Shaping a nanobody against an EssD-like domain

A phenylalanine on a short stretch of helix, with a β-strand to one side and a loop rich in glycine, serine and aspartate to the other, marks the site considered here. It belongs to the target, a Type VII secretion system protein EssD-like domain-containing protein from Eubacteriales. The binder is a nanobody (VHH).

Target sequence: MGLFDLFKKKRNVSFAEIDSIEKAKEECRKGNLERMHIMSPIFGGSDDDSNILYVPVGINRIKEGYDDILADLVKQGKARSFDCTPEYKGNSAVPSKITITSGKDGVEVFKQTINVW

Starting nanobody: DVQLVESGGGLVQPGGSLRLSCAASGFTFSSQVKGWFRQAPGKEREFIGAISMRGGLTWYAYSEKGRFTISRDNSKNTLYLQMNSLRPEDTAVYYCAAAKSFSKSDASYLYWGQGTLVTVSS

Co-folded model of the target and the binder:
Amino acid sequence: MGLFDLFKKKRNVSFAEIDSIEKAKEECRKGNLERMHIMSPIFGGSDDDSNILYVPVGINRIKEGYDDILADLVKQGKARSFDCTPEYKGNSAVPSKITITSGKDGVEVFKQTINVW
Amino acid sequence: DVQLVESGGGLVQPGGSLRLSCAASGFTFSSQVKGWFRQAPGKEREFIGAISMRGGLTWYAYSEKGRFTISRDNSKNTLYLQMNSLRPEDTAVYYCAAAKSFSKSDASYLYWGQGTLVTVSS
Repeated sequence: MGLFDLFKKKRNVSFAEIDSIEKAKEECRKGNLERMHIMSPIFGGSDDDSNILYVPVGINRIKEGYDDILADLVKQGKARSFDCTPEYKGNSAVPSKITITSGKDGVEVFKQTINVW
Repeated sequence: DVQLVESGGGLVQPGGSLRLSCAASGFTFSSQVKGWFRQAPGKEREFIGAISMRGGLTWYAYSEKGRFTISRDNSKNTLYLQMNSLRPEDTAVYYCAAAKSFSKSDASYLYWGQGTLVTVSS
């Protein structure tokens, strides 16, 4: 367990206690979580709650980087589908892992996993 | 003036396949997203997936990944839902709907078809 793992573990203890969307929204107002779009607005994703995950600060920037790669793949005609699958620990409303895939005609051309907490 | 009409529903055996169609009329490029929903008896309406009519990018509900495929034919102004490996739990009324943006929430979809019944039973 490295130094960053210990720092992240200390923050992860509080993530296990965020066991509702309302608590996640409260932590977002405090600046401890941020809103992450599942389907990015650059692809026409909405701002409603069904398209939002609450993630630790810094995770959204990683996701935005993947959305830029996906936008290029879509522009090239190499990708036509999108999937973003959160996984959770216990009753937490904060995803512990997020897997993003994209492909065309049953062939996967993009897969990235974000280990959140 | 905007109309969505689903077709292709019916009775199918478990493990079978079915292709649903949604014919759209009165739409312009301003209606950028079309989606599929379903409602089983006694349950809330649930999101299956959606597709951008301009770019063709699709978004699927996680639970239906791999069995269901959404596609379009812009020359016929038609949306399709290909359903494979059907199970009795897939029995539902299937709806086509349209929105300005991608959403899993049925409240974000302004236009709805009448629905087509799919029954999966031996």

Numbering runs sequentially along each chain and follows no antibody scheme. Every structure and outcome below is computed, and none has been confirmed by experiment. Each mutant is built on, and compared with, the best design so far, called the template.

The first mutant combines L57F in CDR2 with K104F in CDR3 and is predicted to impair binding. Both substitutions add aromatic rings, and one removes a positive charge. Neither this mutant nor the starting nanobody can be placed reliably on the target, so no contact explains the loss.

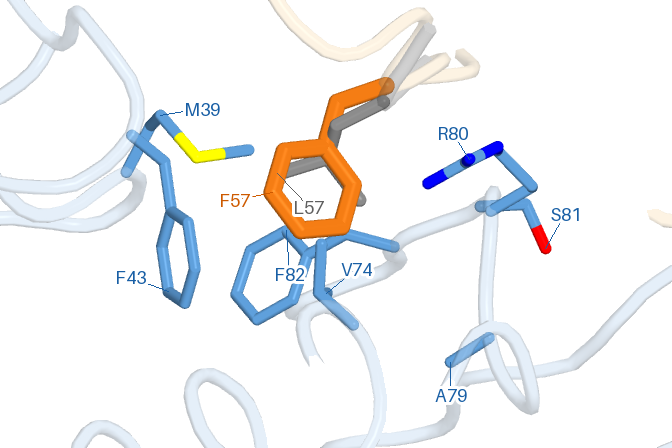
L57F near target Met39, Phe43 and Phe82, with the old side chain gray, the new one orange and target residues blue. Dashes in these pictures mark polar contacts in a single prediction; some don't hold up in repeat predictions, and the text doesn't count them.

Q32Y, in CDR1, also comes out behind in the prediction. A flexible amide gives way to a bulkier phenol, but the binding mode remains uncertain, and so does the cause.

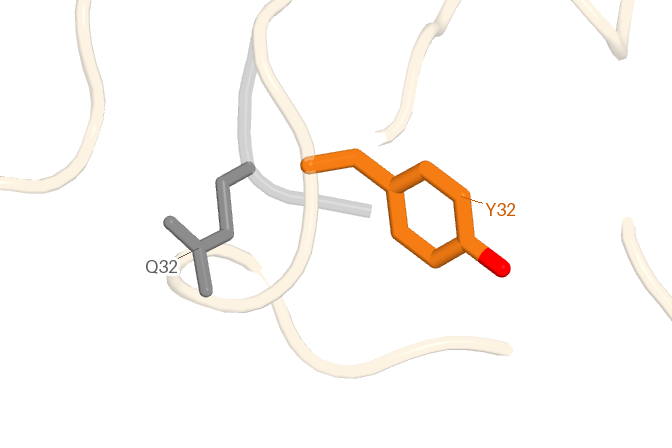
Q32Y, with no target residue close enough to be drawn.

The pair G56F and L57V is inferior by the score. It replaces a CDR2 glycine with a large ring and shortens the neighboring leucine. Either could disturb the loop, though there is no dependable complex in which to check.

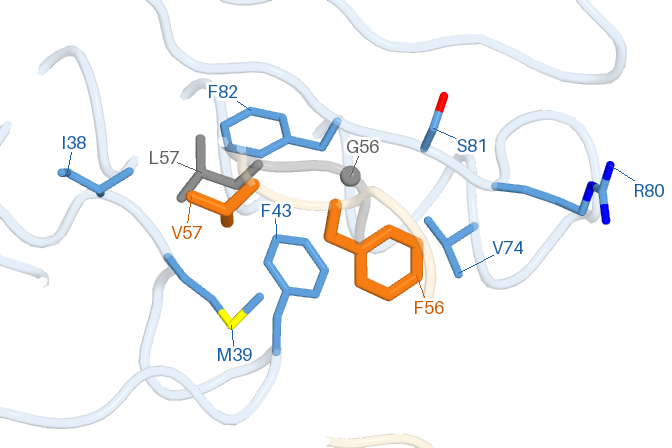
G56F and L57V beside target Ile38, Met39, Phe43 and Phe82.

G55T is predicted to improve binding greatly, and this mutant becomes the template. With glycine at this CDR2 position the nanobody has no well-defined placement, whereas with threonine it acquires one. Thr55 only grazes target Arg80, too little to explain so large a gain. One possibility is that a β-branched residue restricts the loop and helps present its neighbors to the target.

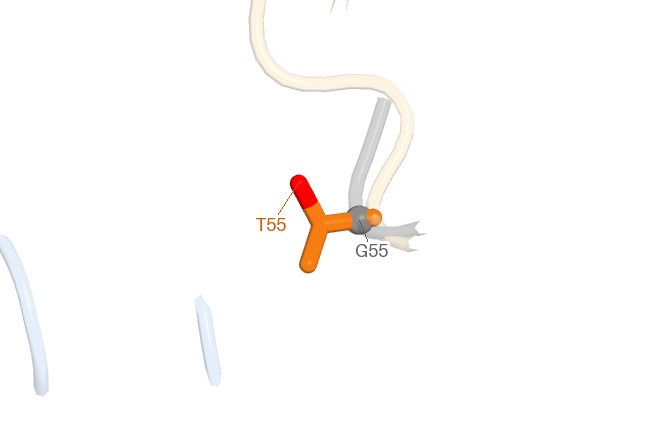
G55T, with no target residue near enough to appear.

Together, L57Y and S103D fall far behind the new template in the prediction. In the template, binder Leu57 lies against target Met39, Phe43 and the strand from Arg80 to Phe82, while Ser103 of CDR3 hydrogen-bonds to target Asp48 and Ser50. The mutant loses its reliable placement. A hydroxyl in a largely nonpolar patch and a carboxylate beside Asp48 are both plausible penalties, but their effects cannot be separated.

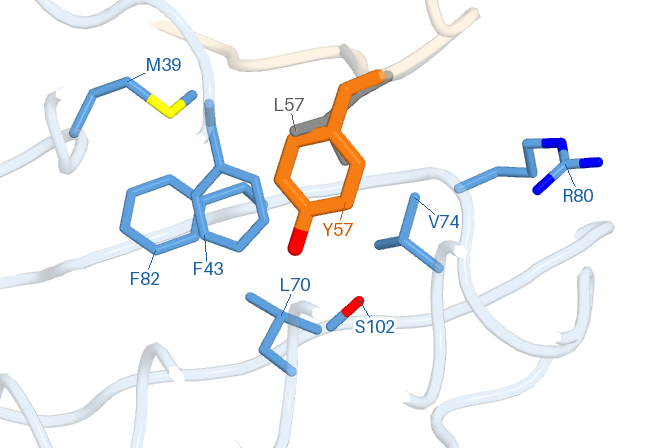
L57Y among target Met39, Phe43, Leu70, Val74, Arg80 and Phe82.

On its own, L57F is predicted to impair binding. The phenylalanine keeps all of the leucine's partners and also reaches target Val74, so lost contacts are not the explanation. The rigid ring may simply fit this patch less comfortably. Touching more of the target does not guarantee a better interface.

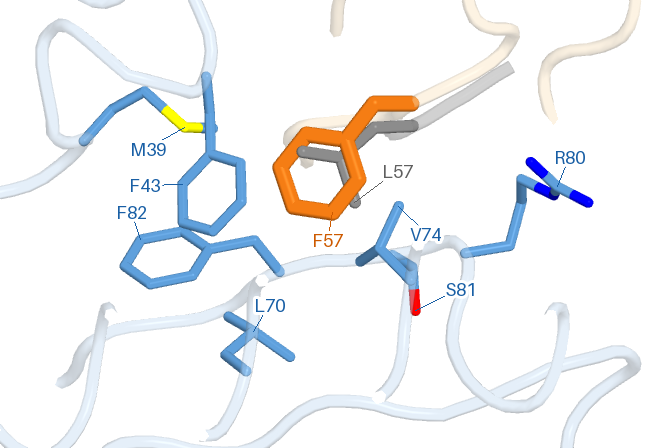
L57F with target Met39, Phe43, Val74 and Arg80 to Phe82.

T58Q leaves predicted binding about the same and is not retained. Thr58 of CDR2 forms main-chain hydrogen bonds with target Arg80 and Phe82, much as paired β-strands do, and its side chain bonds to the Arg80 backbone. Glutamine preserves the main-chain pairing and trades the side-chain bond for contact with target Ser81. The backbone probably does most of the work here.

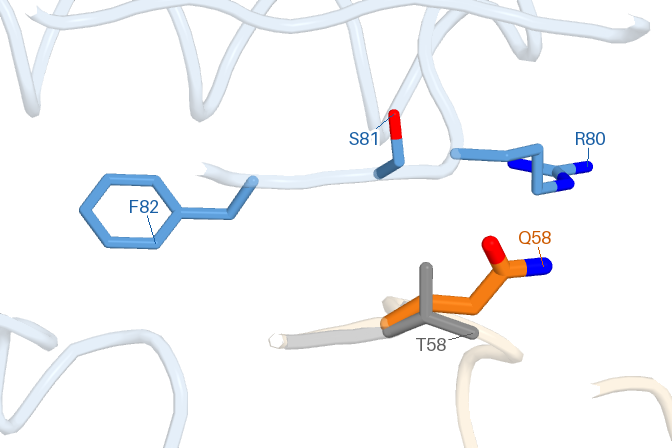
T58Q alongside target Arg80, Ser81 and Phe82.

When T58Q is joined by S103Y, the mutant is far inferior by the score. The complex becomes too uncertain to show either the strand pairing or the bonds that binder Ser103 makes with target Asp48 and Ser50. Because T58Q alone is neutral, the tyrosine is the likely cause. Its hydroxyl sits at the end of a bulky ring, presumably too far out to stand in for that of serine.

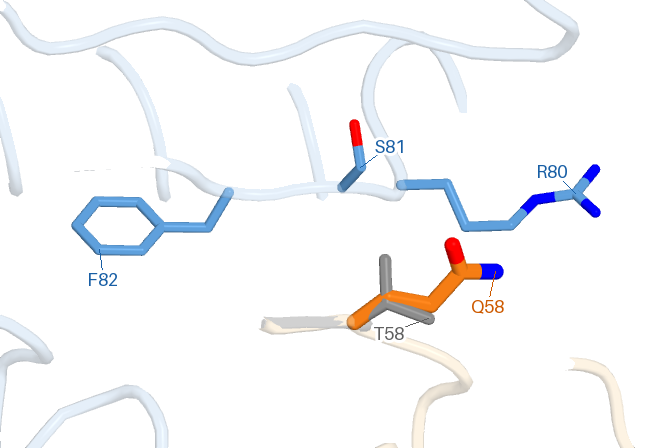
T58Q and target residues Arg80 to Phe82.

T58W comes out behind in the prediction. The main-chain bonds survive, and the indole rests against target Arg80 and Ser81 in place of the threonine's side-chain bond. Nearby, binder Tyr60 gains contact with target Asp83, while binder Trp59 loses target Asn51. Since glutamine gives up the same hydrogen bond without penalty, the likelier problem is that tryptophan's bulk nudges the adjoining residues.

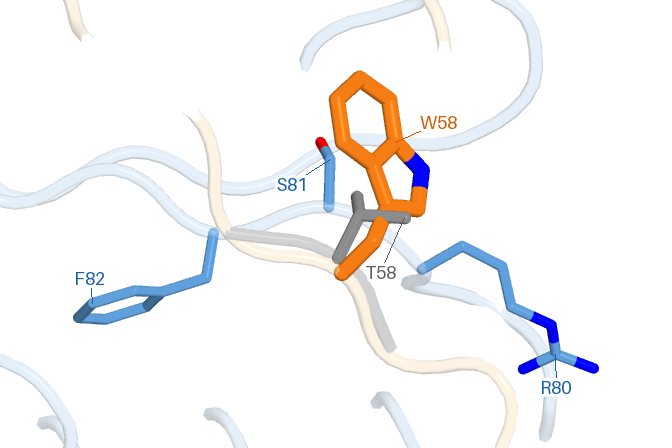
T58W next to target Arg80, Ser81 and Phe82.

The substitution L57I is predicted to impair binding. Isoleucine keeps target Phe43 and picks up Val74, but lets go of Met39 and the strand from Arg80 to Phe82. The two side chains are isomers, which points to shape as the cause: branching closer to the backbone seems to keep isoleucine from spanning the patch as leucine does.

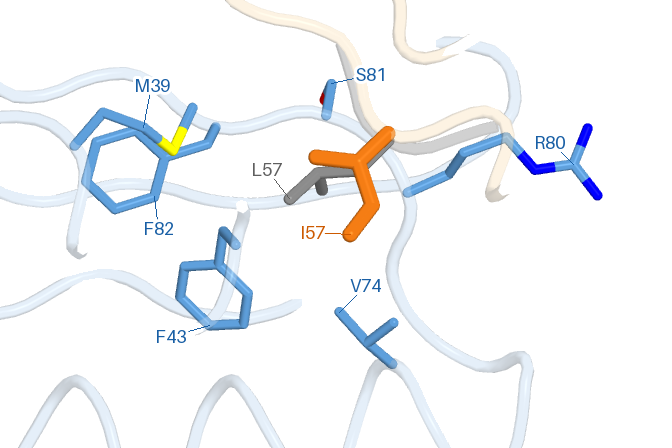
L57I amid target Met39, Phe43, Val74 and Arg80 to Phe82.

Combining L57F with S101G puts the mutant far behind in the prediction. Binder Phe57 makes the same contacts as in the single mutant. In CDR3, Ser101 rests against target Ser46, whereas glycine merely brushes target Gly44. The loss exceeds that from L57F alone, suggesting that S101G adds a cost by removing a contact or loosening the loop.

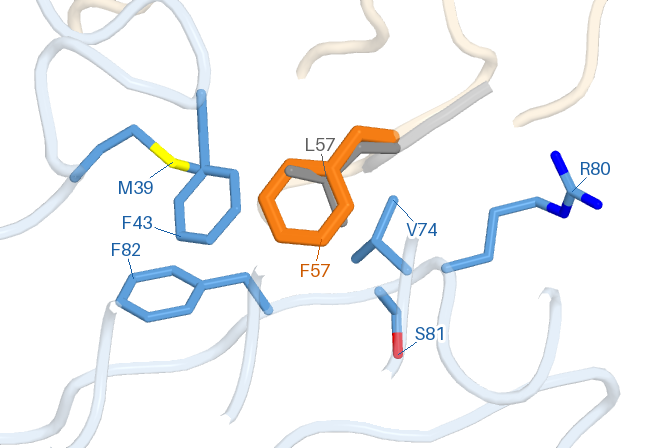
L57F shown with target Met39, Phe43, Val74 and Phe82.

R54D with S101R is predicted to improve binding, and both substitutions join G55T in the template. Where serine meets only target Ser46, the longer arginine lies along Gly44, Gly45 and Ser46. Glycines leave their backbone accessible, which may suit a long side chain. Position 54 in CDR2 makes no consistent target contact as either arginine or aspartate. The contacts thus point toward S101R, but no single mutant apportions the gain.

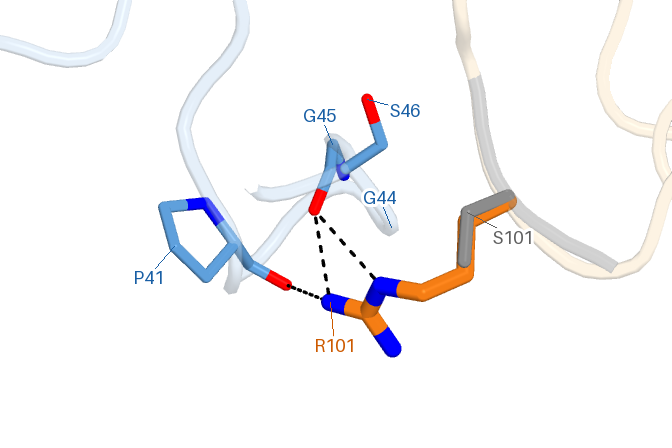
S101R beside target Pro41, Gly44, Gly45 and Ser46.

Against this template, the mutant carrying W59I and S108G is far inferior by the score. Binder Trp59 spans target Ile38, Met39, Asn51 and Phe82, and Ser108 of CDR3 hydrogen-bonds to target Asp48. With both replaced, no trustworthy complex emerges. Isoleucine cannot cover the area of an indole and glycine has no hydroxyl, so either or both may be responsible.

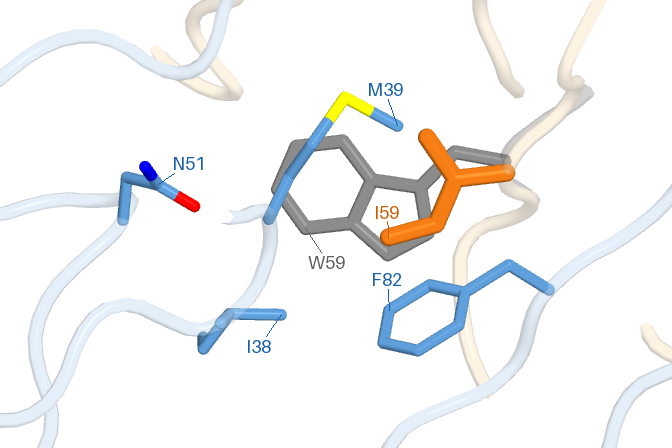
W59I with target Ile38, Met39, Asn51 and Phe82.

T58R and K104R together come out level in the prediction, and the template stands. Binder Arg58 keeps the main-chain pairing but brings a positive charge near target Arg80. Binder Arg104 retains the lysine's backbone bond to target Ser50 and adds side-chain contact and hydrogen bonding with the same residue. A repulsion and a gain may cancel, or both may matter little.

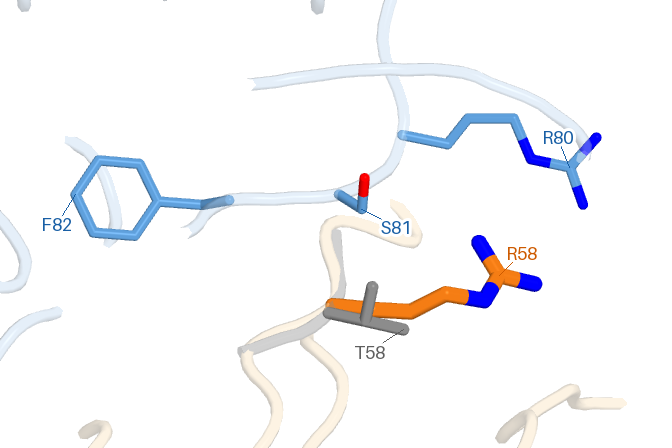
T58R near target Arg80, Ser81 and Phe82.

F102I with S108R is predicted to impair binding severely. Phe102 of CDR3 nestles against target Met39, Phe43 and Gly44, while its backbone bonds to Gly44 and Ser46. Isoleucine holds none of these contacts, and binder Arg108 only skims target Ser46 to Asp48, without the serine's hydrogen bond. The whole nanobody shifts: its Leu57 loses target Met39, and its Arg101 loses the two glycines. New contacts from binder Val33, Leu57 and Lys65 to target Gly44, Val74 and Asp83, respectively, do not compensate. The fit of CDR3 appears disrupted, although neither substitution can be blamed alone.

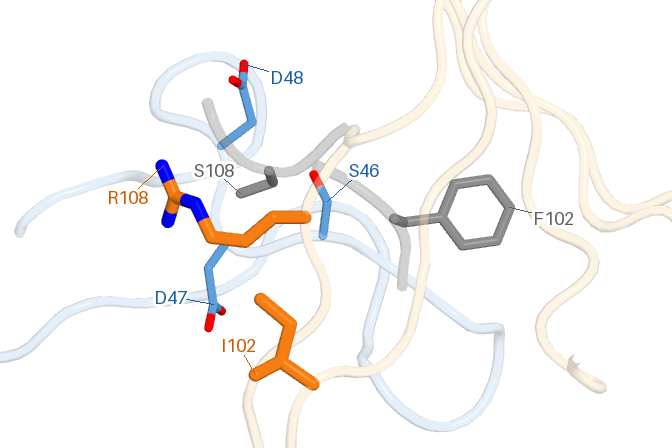
F102I and S108R with target Ser46, Asp47 and Asp48.

The combination of S103G and S108M is inferior by the score. Binder Gly103 makes only glancing contact with target Ser46 and Ser50, and Met108 leans on target Asp48 without hydrogen-bonding to it. A salt bridge appears between binder Lys65 and target Asp83, but apparently cannot repay the loss of both hydroxyls facing the polar loop.

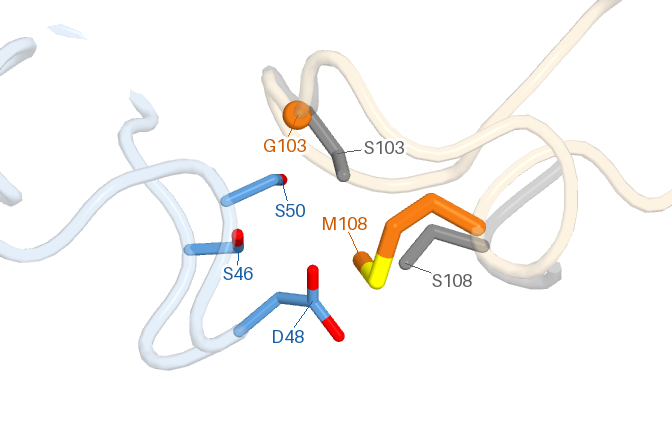
S103G and S108M beside target Ser46, Asp48 and Ser50.

The best design overall carries R54D, G55T and S101R. It comes out far ahead of the starting nanobody in the prediction, with moderate confidence in its modelled interface.

Final nanobody: DVQLVESGGGLVQPGGSLRLSCAASGFTFSSQVKGWFRQAPGKEREFIGAISMDTGLTWYAYSEKGRFTISRDNSKNTLYLQMNSLRPEDTAVYYCAAAKRFSKSDASYLYWGQGTLVTVSS

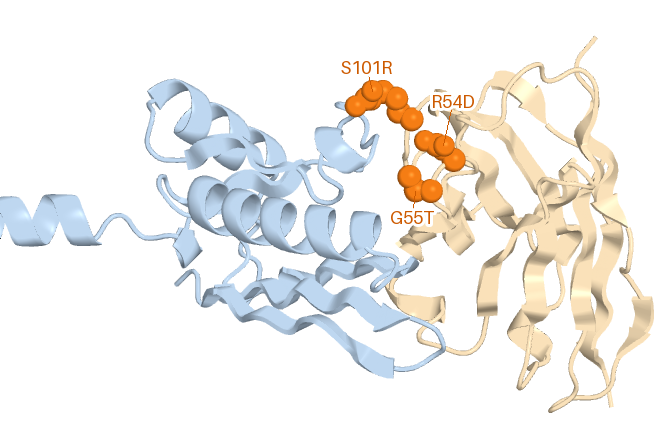
The whole final complex, with the target pale blue, the binder pale orange and the side chains from R54D, G55T and S101R as orange spheres.

The predictions favor a binder that covers the nonpolar patch around target Met39 and Phe43 with Leu57, Trp59 and Phe102, and forms hydrogen bonds on either side. Leucine is preferred at 57 over both phenylalanine and isoleucine. The aromatic residues at 59 and 102 seem worth keeping, though the evidence comes from double mutants. Along the target strand, binder position 58 pairs through its backbone and accepts threonine, glutamine and probably arginine, while threonine at 55 is strongly favored over glycine despite little direct contact.

Toward the target loop, the predictions favor small hydroxyl-bearing serines at binder positions 103 and 108 to meet Asp48, with Ser103 also reaching Ser50, and a long arginine at 101, tested only alongside Asp54. The things to avoid are tryptophan at 58, tyrosine at 103, glycine at 101, and combinations that strip away the central aromatic rings or the serine hydrogen bonds.